Designing a helical minibinder against an XRE family transcriptional regulator

The chemical problem at this site on an XRE family transcriptional regulator is to cover greasy strand side chains while satisfying the backbone groups and charges around them. Structures and outcomes here are model predictions, and experiments might disagree.

Target sequence: MKQLTTAQKQREILANNLNELLELKRKTQADVIRDTGFAEATVRSWFSGEKYPRLDKIQALADYFNVPRSRITEEQIDGMLKVSQLVSIPIIGDIACGDPITAVENIQGYRDEAADTLPTGNLFYLHCKGNSMAPTIPNGAYVLIRQQPDVEDGEIAAVLVNGDTEATLKRVKRQGSLVMLMPDNQSYDPYVVTPDNPARILGKALKMSADL

Starting binder: DIYREALEALRRLIPEDIEGAKEVLKILEKEKEEVYEKIRSNPESSEEDRRLFFMLLQLTIVLAMDIEEAEQ

The two are predicted to dock like this:
């Protein structure tokens, strides 16, 4: 068998997480040994990936670092997204923010993002046209979208409205069974979602950037 | 408007042949992912590819939701 066993993978994940926590919390293995009172060989075996601590030791480490146990035991996306790396995110096109787009002038290109600031998933930028989300998202801003089927109450989404013929940006507000699509600019009207007036979520707006 | 024509055609298909609509959805999802990867991997990707991706994103979302609704 040429692949790591499940146990070996779990030991490596935990070891990587513990070593990351040293850096984040500005600690050394010596600090951990001294402050927890655990045997030096035992602590070093955890940080090297040779052994896996029992649940009570995992809890003690979590308490020491002031993190949930899952931060120690579950895989982090640290090897794929690092601060020193840039990822080029494509600009797909314009999105209407209050004014109709009758002649689409697509902004071509890419915007670089620090890899460690990005979630997983299909990411793309849209160029905002109009003021319906002002002051939150001004005209001309680039809005980072992650493709996903739904958003939480109060989040901003790219949505399809008007019989699925118009893509726009709105804040999603849920009040009981009622769903409203809210412009952040009070000069614009809300859109009430009904069976006769449906809306679809294209993705979640994660961040915006604007050139001044 | 190519998007509106495609949307109308797919909506007519669902009540007539829901299994065929599911197969069309699978094809469109695959094409969407391929076009997205082309855009990501090729800095000189065309404006037409970007419009196609955005159209496919919209079509696949609407079609998937309409198929689910029809199956209820």
């Amino acid at each position: 068998m040429k692949q790591l066993t499940t146990a070996q993978k779990q030991r490596e994940i935990l070891a990587n997480n513990l070593n990351e926590l040293l850096e984040l919390k500005r600690k050394t293995q010596a600090d951990v040994i001294r402050d927890t009172g655990f045997a030096e060989a035992t602590v070093r075996s955890w940080f090297s990936g040779e052994k896996y601590p029992r649940l009570d030791k995992i809890q003690a480490l979590a308490d020491y670092f002031n993190v949930p146990r899952s931060r120690i035991t579950e895989e982090q996306i640290d090897g794929m997204l690092k601060v020193s790396q840039l990822v080029s995110i494509p600009i797909i096109g314009d999105i209407a923010c209050g004014d109709p787009i009758t002649a689409v002038e697509n902004i071509q290109g890419y915007r670089d993002e620090a890899a460690d600031t990005l979630p997983t998933g299909n990411l793309f930028y849209l160029h905002c046209k109009g003021n319906s989300m002002a002051p939150t998202i001004p005209n001309g801003a680039y809005v980072l979208i992650r493709q996903q089927p739904d958003v939480e109450d109060g989040e901003i989404a790219a949505v399809l409205v008007n019989g699925d013929t118009e893509a726009t940006l709105k804040r999603v507000k849920r009040q009981g069974s009622l769903v409203m699509l809210m412009p952040d600019n009070q000069s614009y009207d809300p859109y009430v979602v009904t069976p006769d007036n449906p809306a679809r979520i294209l993705g979640k707006a994660l961040k915006m950037s604007a050139d001044l | 408007d190519i998007y509106r024509e495609a949307l109308e055609a797919l909506r007519r298909l669902i009540p007539e042949d829901i299994e065929g609509a599911k197969e069309v959805l699978k094809i469109l999802e695959k094409e969407k992912e391929e076009v997205y990867e082309k855009i990501r991997s090729n800095p000189e990707s065309s404006e037409e590819d970007r419009r196609l991706f955005f159209m496919l994103l919209q079509l696949t979302i609407v079609l998937a939701m309409d198929i689910e609704e029809a199956e209820q």

The binder's third helix lays Phe53 and Phe54 against target Ile92 and its hydrophobic neighbors. Its second helix and the following loop meet target Leu123 and Tyr110, while binder Arg11 and Asp66 pair with target Asp164 and Arg200. Mutations are always in the binder, and each variant is compared with the reference, the best design so far.

Ile39Leu + Ser46Gln is predicted to impair binding. Leu39 keeps its contact with target Pro90 and its backbone hydrogen bond to Tyr110, but no longer reaches Ile92. Loop position 46 has no steady partner either way. Binder Arg50 also loses a hydrogen bond to target Gly109, which may contribute. The starting design remains the reference.

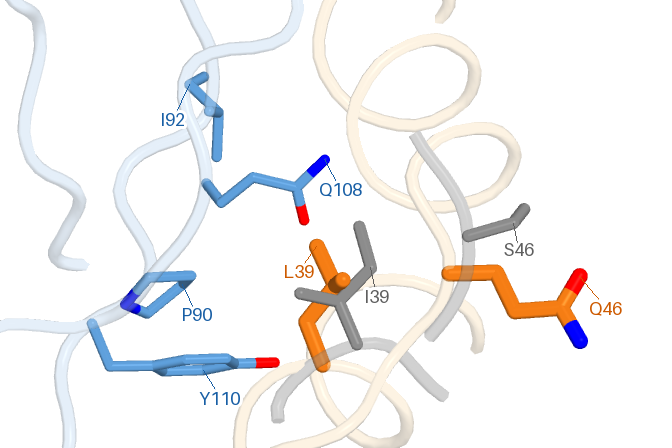
Ile39Leu and Ser46Gln near target Pro90, Ile92 and Tyr110, with old side chains gray, new ones orange and target residues blue. Only one of the repeated predictions is pictured each time, with dashes for its possible hydrogen bonds; the text counts only contacts that most of the models share.

Arg40Glu + Leu57Lys + Asp66Pro is expected to hurt badly, and no reliable binding mode emerges. In the reference, Arg40 rests against target Pro90, Leu57 meets Phe124 and Gln147, and Asp66 pairs with Arg200. A charge beside an aromatic ring and a helical proline replacing a salt bridge are both plausible culprits.

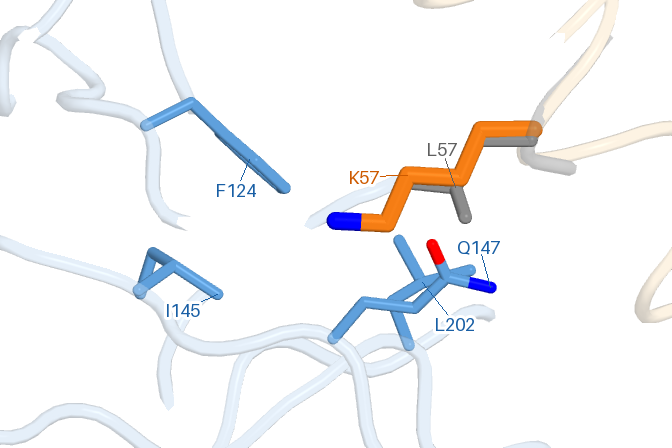
Leu57Lys overlaid on the earlier pose, near target Phe124, Ile145, Gln147 and Leu202.

With Tyr36Leu + Phe54Leu, binding is predicted to be impaired. Leu36 touches target Asn122 but lacks the hydroxyl to bond with the Leu123 backbone. In helix 3, Phe54 spans target Ile92, Leu126, Ala167 and Leu202, whereas Leu54 reaches only Ile92, probably leaving this hydrophobic pocket underfilled.

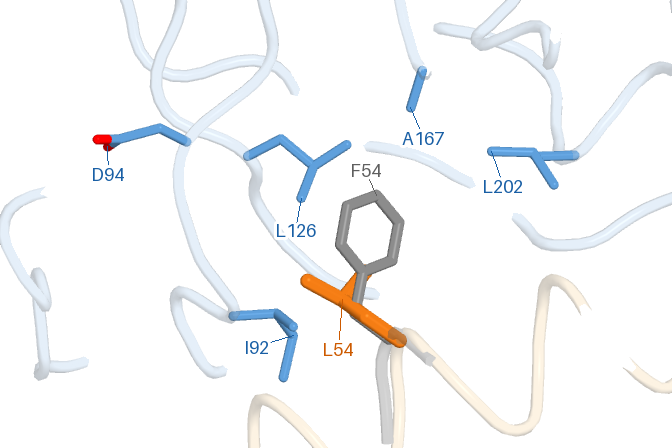
Phe54Leu among target Ile92, Leu126, Ala167 and Leu202.

Glu47Lys + Phe54Trp is predicted to stabilize the complex and becomes the reference. The larger indole keeps all four of phenylalanine's partners and adds target Phe124. Lys47 settles against target Gln108, which the glutamate only grazed. Better pocket filling would fit the leucine result too, though neither mutation is tested alone.

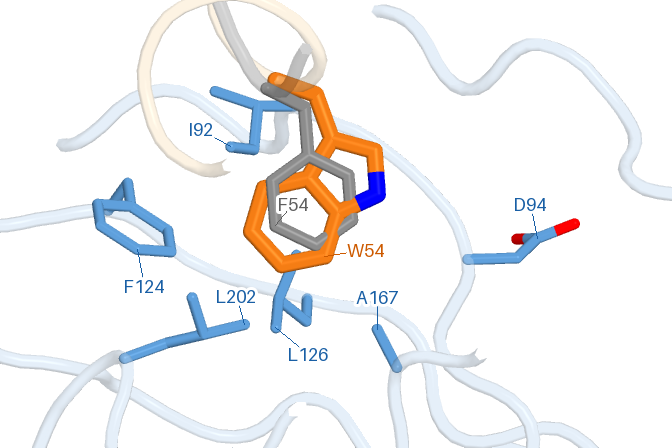
Phe54Trp among target Ile92, Phe124, Leu126, Ala167 and Leu202.

Phe53Pro + Gln58Asn + Val62Leu is predicted to destabilize the complex severely, leaving no dependable pose. All three sit on the binding face of helix 3: Phe53 against target Ile92 and Phe124, Gln58 against Leu160 and Leu202, and Val62 against Asp164 and Arg200. Proline is my first suspect, since it removes a ring and a helical backbone hydrogen bond together.

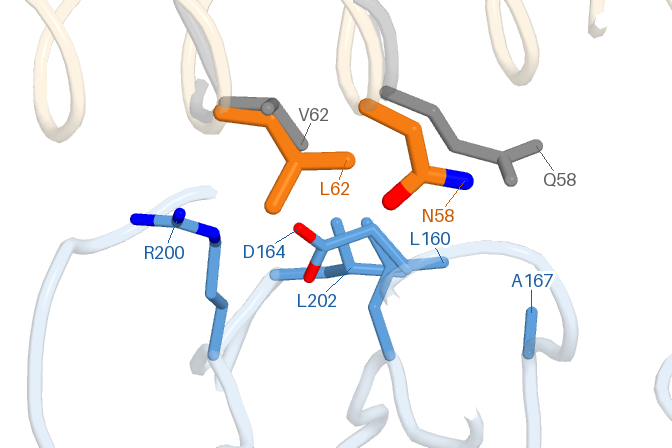
Val62Leu and Gln58Asn overlaid on the earlier pose, near target Leu160, Asp164, Arg200 and Leu202.

Arg4Leu + Arg11Glu + Lys47Glu is expected to hurt considerably. In helix 1, Leu4 only brushes target Thr165, where arginine made firm contact. Glu11 gives up both the salt bridge to target Asp164 and a hydrogen bond to the Gly163 backbone, and its charge would tend to repel that aspartate. Glu47 also loses the contact with target Gln108.

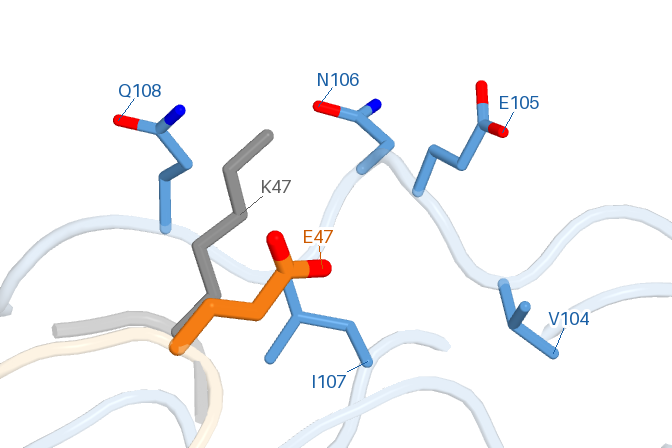
Lys47Glu beside the target stretch from Val104 to Gln108.

Glu33Gln + Arg51Lys + Leu57Val is expected to help, and all three are carried forward. Glu33 has no steady partner in the outgoing reference, while Gln33 hydrogen-bonds to target Asn122. Val57 keeps target Gln147 but lets go of Phe124, and position 51 makes no lasting contact. Binder Lys32 and Tyr36 gain contacts with target Gln147, Asn122 and Leu123, so the smaller valine may let helix 2 seat more closely.

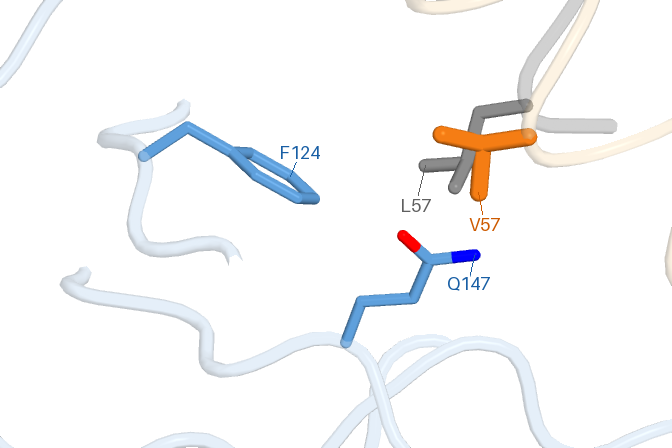
Leu57Val beside target Phe124 and Gln147.

For Ile39Leu + Arg50Tyr + Gln58Lys, the prediction is sharply impaired binding. Arg50, in helix 3, hydrogen-bonds to target Tyr110 and the Ile91 backbone; tyrosine lies against Ile91, Ile92 and Gln108 but makes neither bond. Leu39 misses target Ile92 and also loses its backbone bond to Tyr110. Lys58 retains glutamine's contacts, though it brings a charge beside two target leucines.

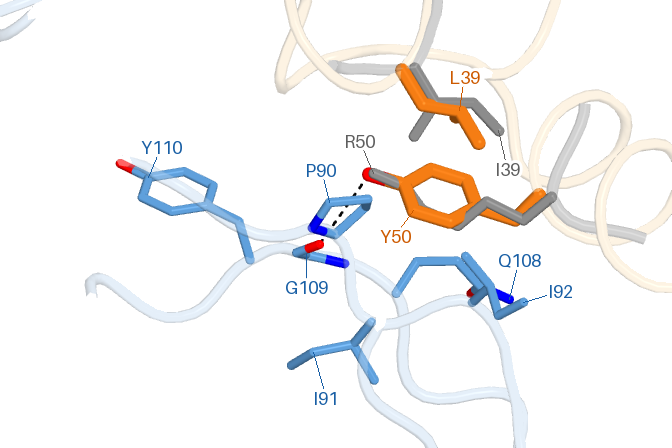
Arg50Tyr and Ile39Leu near target Pro90, Ile91, Ile92 and Tyr110.

Glu37Asp + Asn42Asp + Arg50His is predicted to destabilize the complex. Position 37 has no steady partner, and Asp42 preserves the loop's backbone bond to target Tyr110. His50 still bonds to the target Ile91 backbone and touches Ile92, but loses Tyr110. Keeping one of arginine's bonds may be why this setback is milder than the previous one.

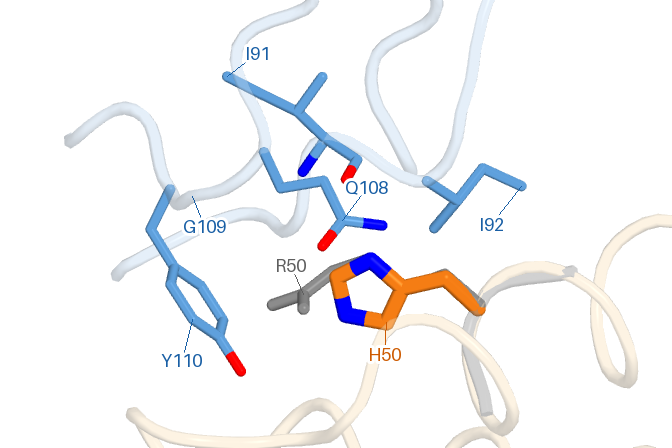
Arg50His near target Ile91, Ile92, Gly109 and Tyr110.

Arg11Lys + Tyr36His + Arg50Lys is expected to hurt greatly, with no trustworthy pose to inspect. The mutations look conservative, but the original residues hydrogen-bond to the target backbone at Gly163, Leu123 and Ile91, respectively. Histidine lacks tyrosine's reach, and lysine cannot spread its donors as arginine does, although the blame cannot be divided here.

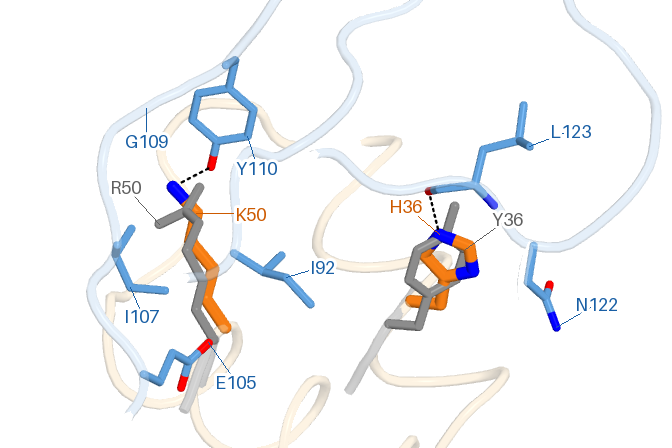
Arg50Lys and Tyr36His with target Ile92, Gly109, Tyr110, Asn122 and Leu123.

Ile39Val + Pro43Ser + Val62Tyr is predicted to impair binding severely, and the model finds no convincing placement. Valine shortens the side chain covering target Pro90 and Ile92. Pro43 only skims target Tyr110 but may stiffen the binder's loop, and tyrosine could be too bulky where Val62 meets target Asp164 and Arg200.

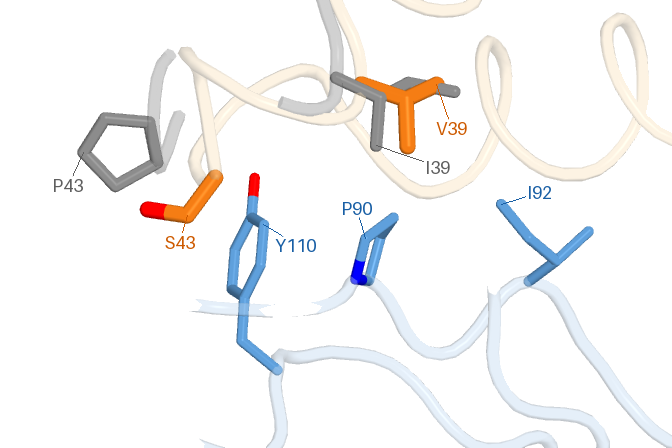
Ile39Val and Pro43Ser overlaid on the earlier pose, near target Pro90, Ile92 and Tyr110.

Arg11Lys + Lys51Gln + Ile61Val is predicted to improve binding, giving a new reference. Lys11 keeps the salt bridge to target Asp164, though it loses the Gly163 bond and sits near the like-charged Arg200. Lysine here is therefore unlikely to explain its earlier variant's failure alone. Val61 adds target Arg200 to its Leu202 contact, and Gln51 just grazes Ile107. These small changes do not clearly explain the gain.

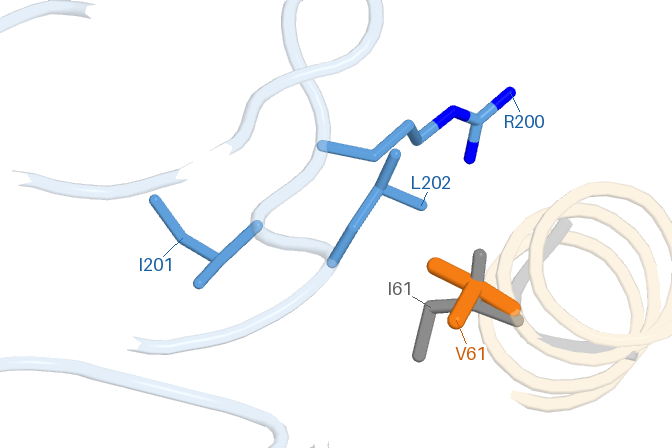
Ile61Val beside target Arg200, Ile201 and Leu202.

Pro43Lys + Ser45Leu is expected to hurt substantially. Leucine cannot replace Ser45's hydrogen bond to target Tyr110, and neither new loop residue finds a steady partner. The binder shifts, losing the backbone bonds from Ile39 and Asn42 to target Tyr110, along with Arg40's bond to Ser88. This loop seems to help hold the whole pose in register.

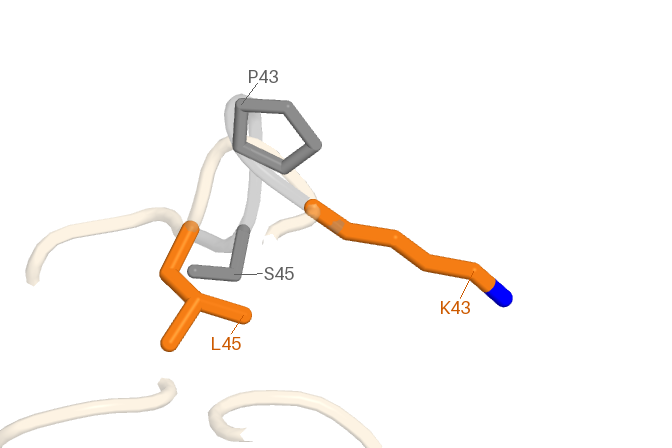
Ser45Leu and Pro43Lys, with the old binder overlaid on the new pose.

Gln33Asn + Ser45Val + Arg50Leu is predicted to destabilize the complex markedly. The shorter Asn33 hardly reaches target Asn122, and Val45 has no hydroxyl for Tyr110. Leu50 still touches target Ile92 and Gln108, but forfeits the hydrogen bonds to Ile91, Gly109 and Tyr110. Nonpolar contact apparently does not repay so many lost bonds.

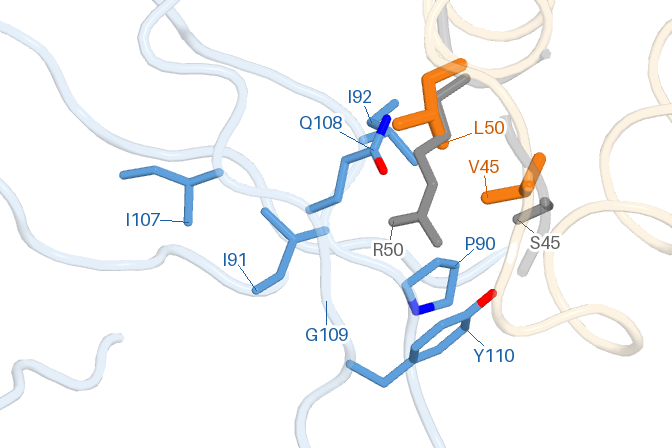
Arg50Leu and Ser45Val near target Ile91, Ile92, Gln108, Gly109 and Tyr110.

Tyr36Glu + Pro43Tyr + Met65Tyr is expected to hurt. Tyr43 gains contacts with target Lys25, Arg26, Ser88 and Tyr110, and Tyr65 lies against Arg200 as methionine did. Glu36, however, trades the target Leu123 backbone bond for one to Asn122, and binder Lys32, Gln33 and Arg40 all lose hydrogen bonds. The loosening along helix 2 probably outweighs the added surface.

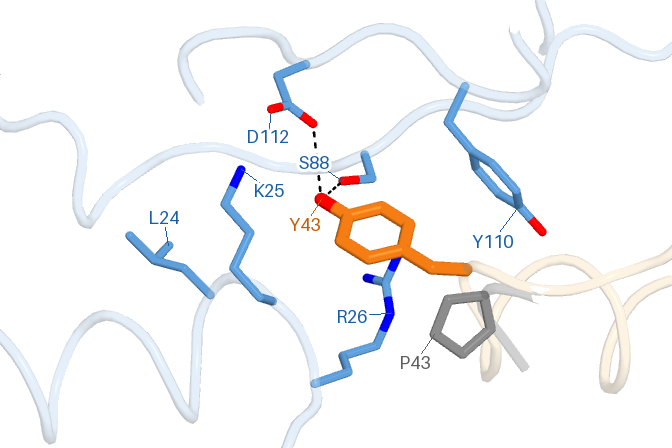
Pro43Tyr near target Lys25, Arg26, Ser88 and Tyr110, with the old binder overlaid on the new pose.

The best design is thus the last reference, carrying Arg11Lys + Glu33Gln + Glu47Lys + Arg51Gln + Phe54Trp + Leu57Val + Ile61Val. It is predicted to bind far better than the start, with a confidently modelled interface.

Final binder: DIYREALEALKRLIPEDIEGAKEVLKILEKEKQEVYEKIRSNPESSKEDRQLFWMLVQLTVVLAMDIEEAEQ

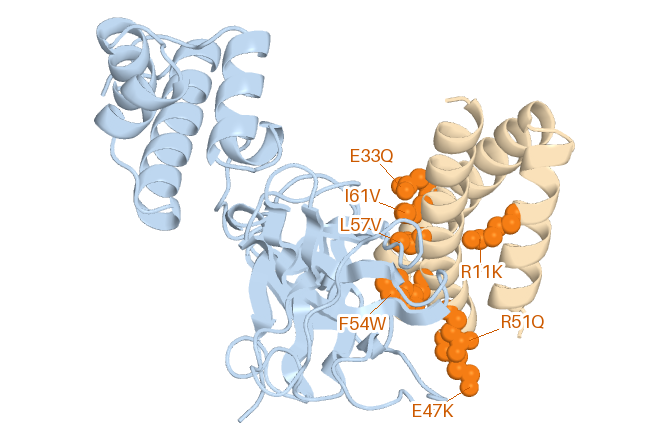
The final complex, with the target pale blue, the binder pale orange and side chains that differ from the start as orange spheres.

Since every variant combines mutations, the preferences at single positions are inferences. The predictions favor a large aromatic at binder position 54, filling the pocket of target Ile92, Phe124, Leu126, Ala167 and Leu202, with Phe53 and Ile39 alongside and compact valines at 57, 61 and 62. Around this core they favor polar groups of the right reach: Arg50 for the target Ile91 and Gly109 backbone, Tyr36 for the Leu123 backbone, Gln33 for Asn122, and Ser45 for Tyr110. A positive residue at 11 and Asp66 complement target Asp164 and Arg200. They disfavor prolines in helix 3, an acid at 11, a smaller residue at 54, and disturbing Pro43 or trading the surrounding hydrogen bonds for hydrophobic bulk.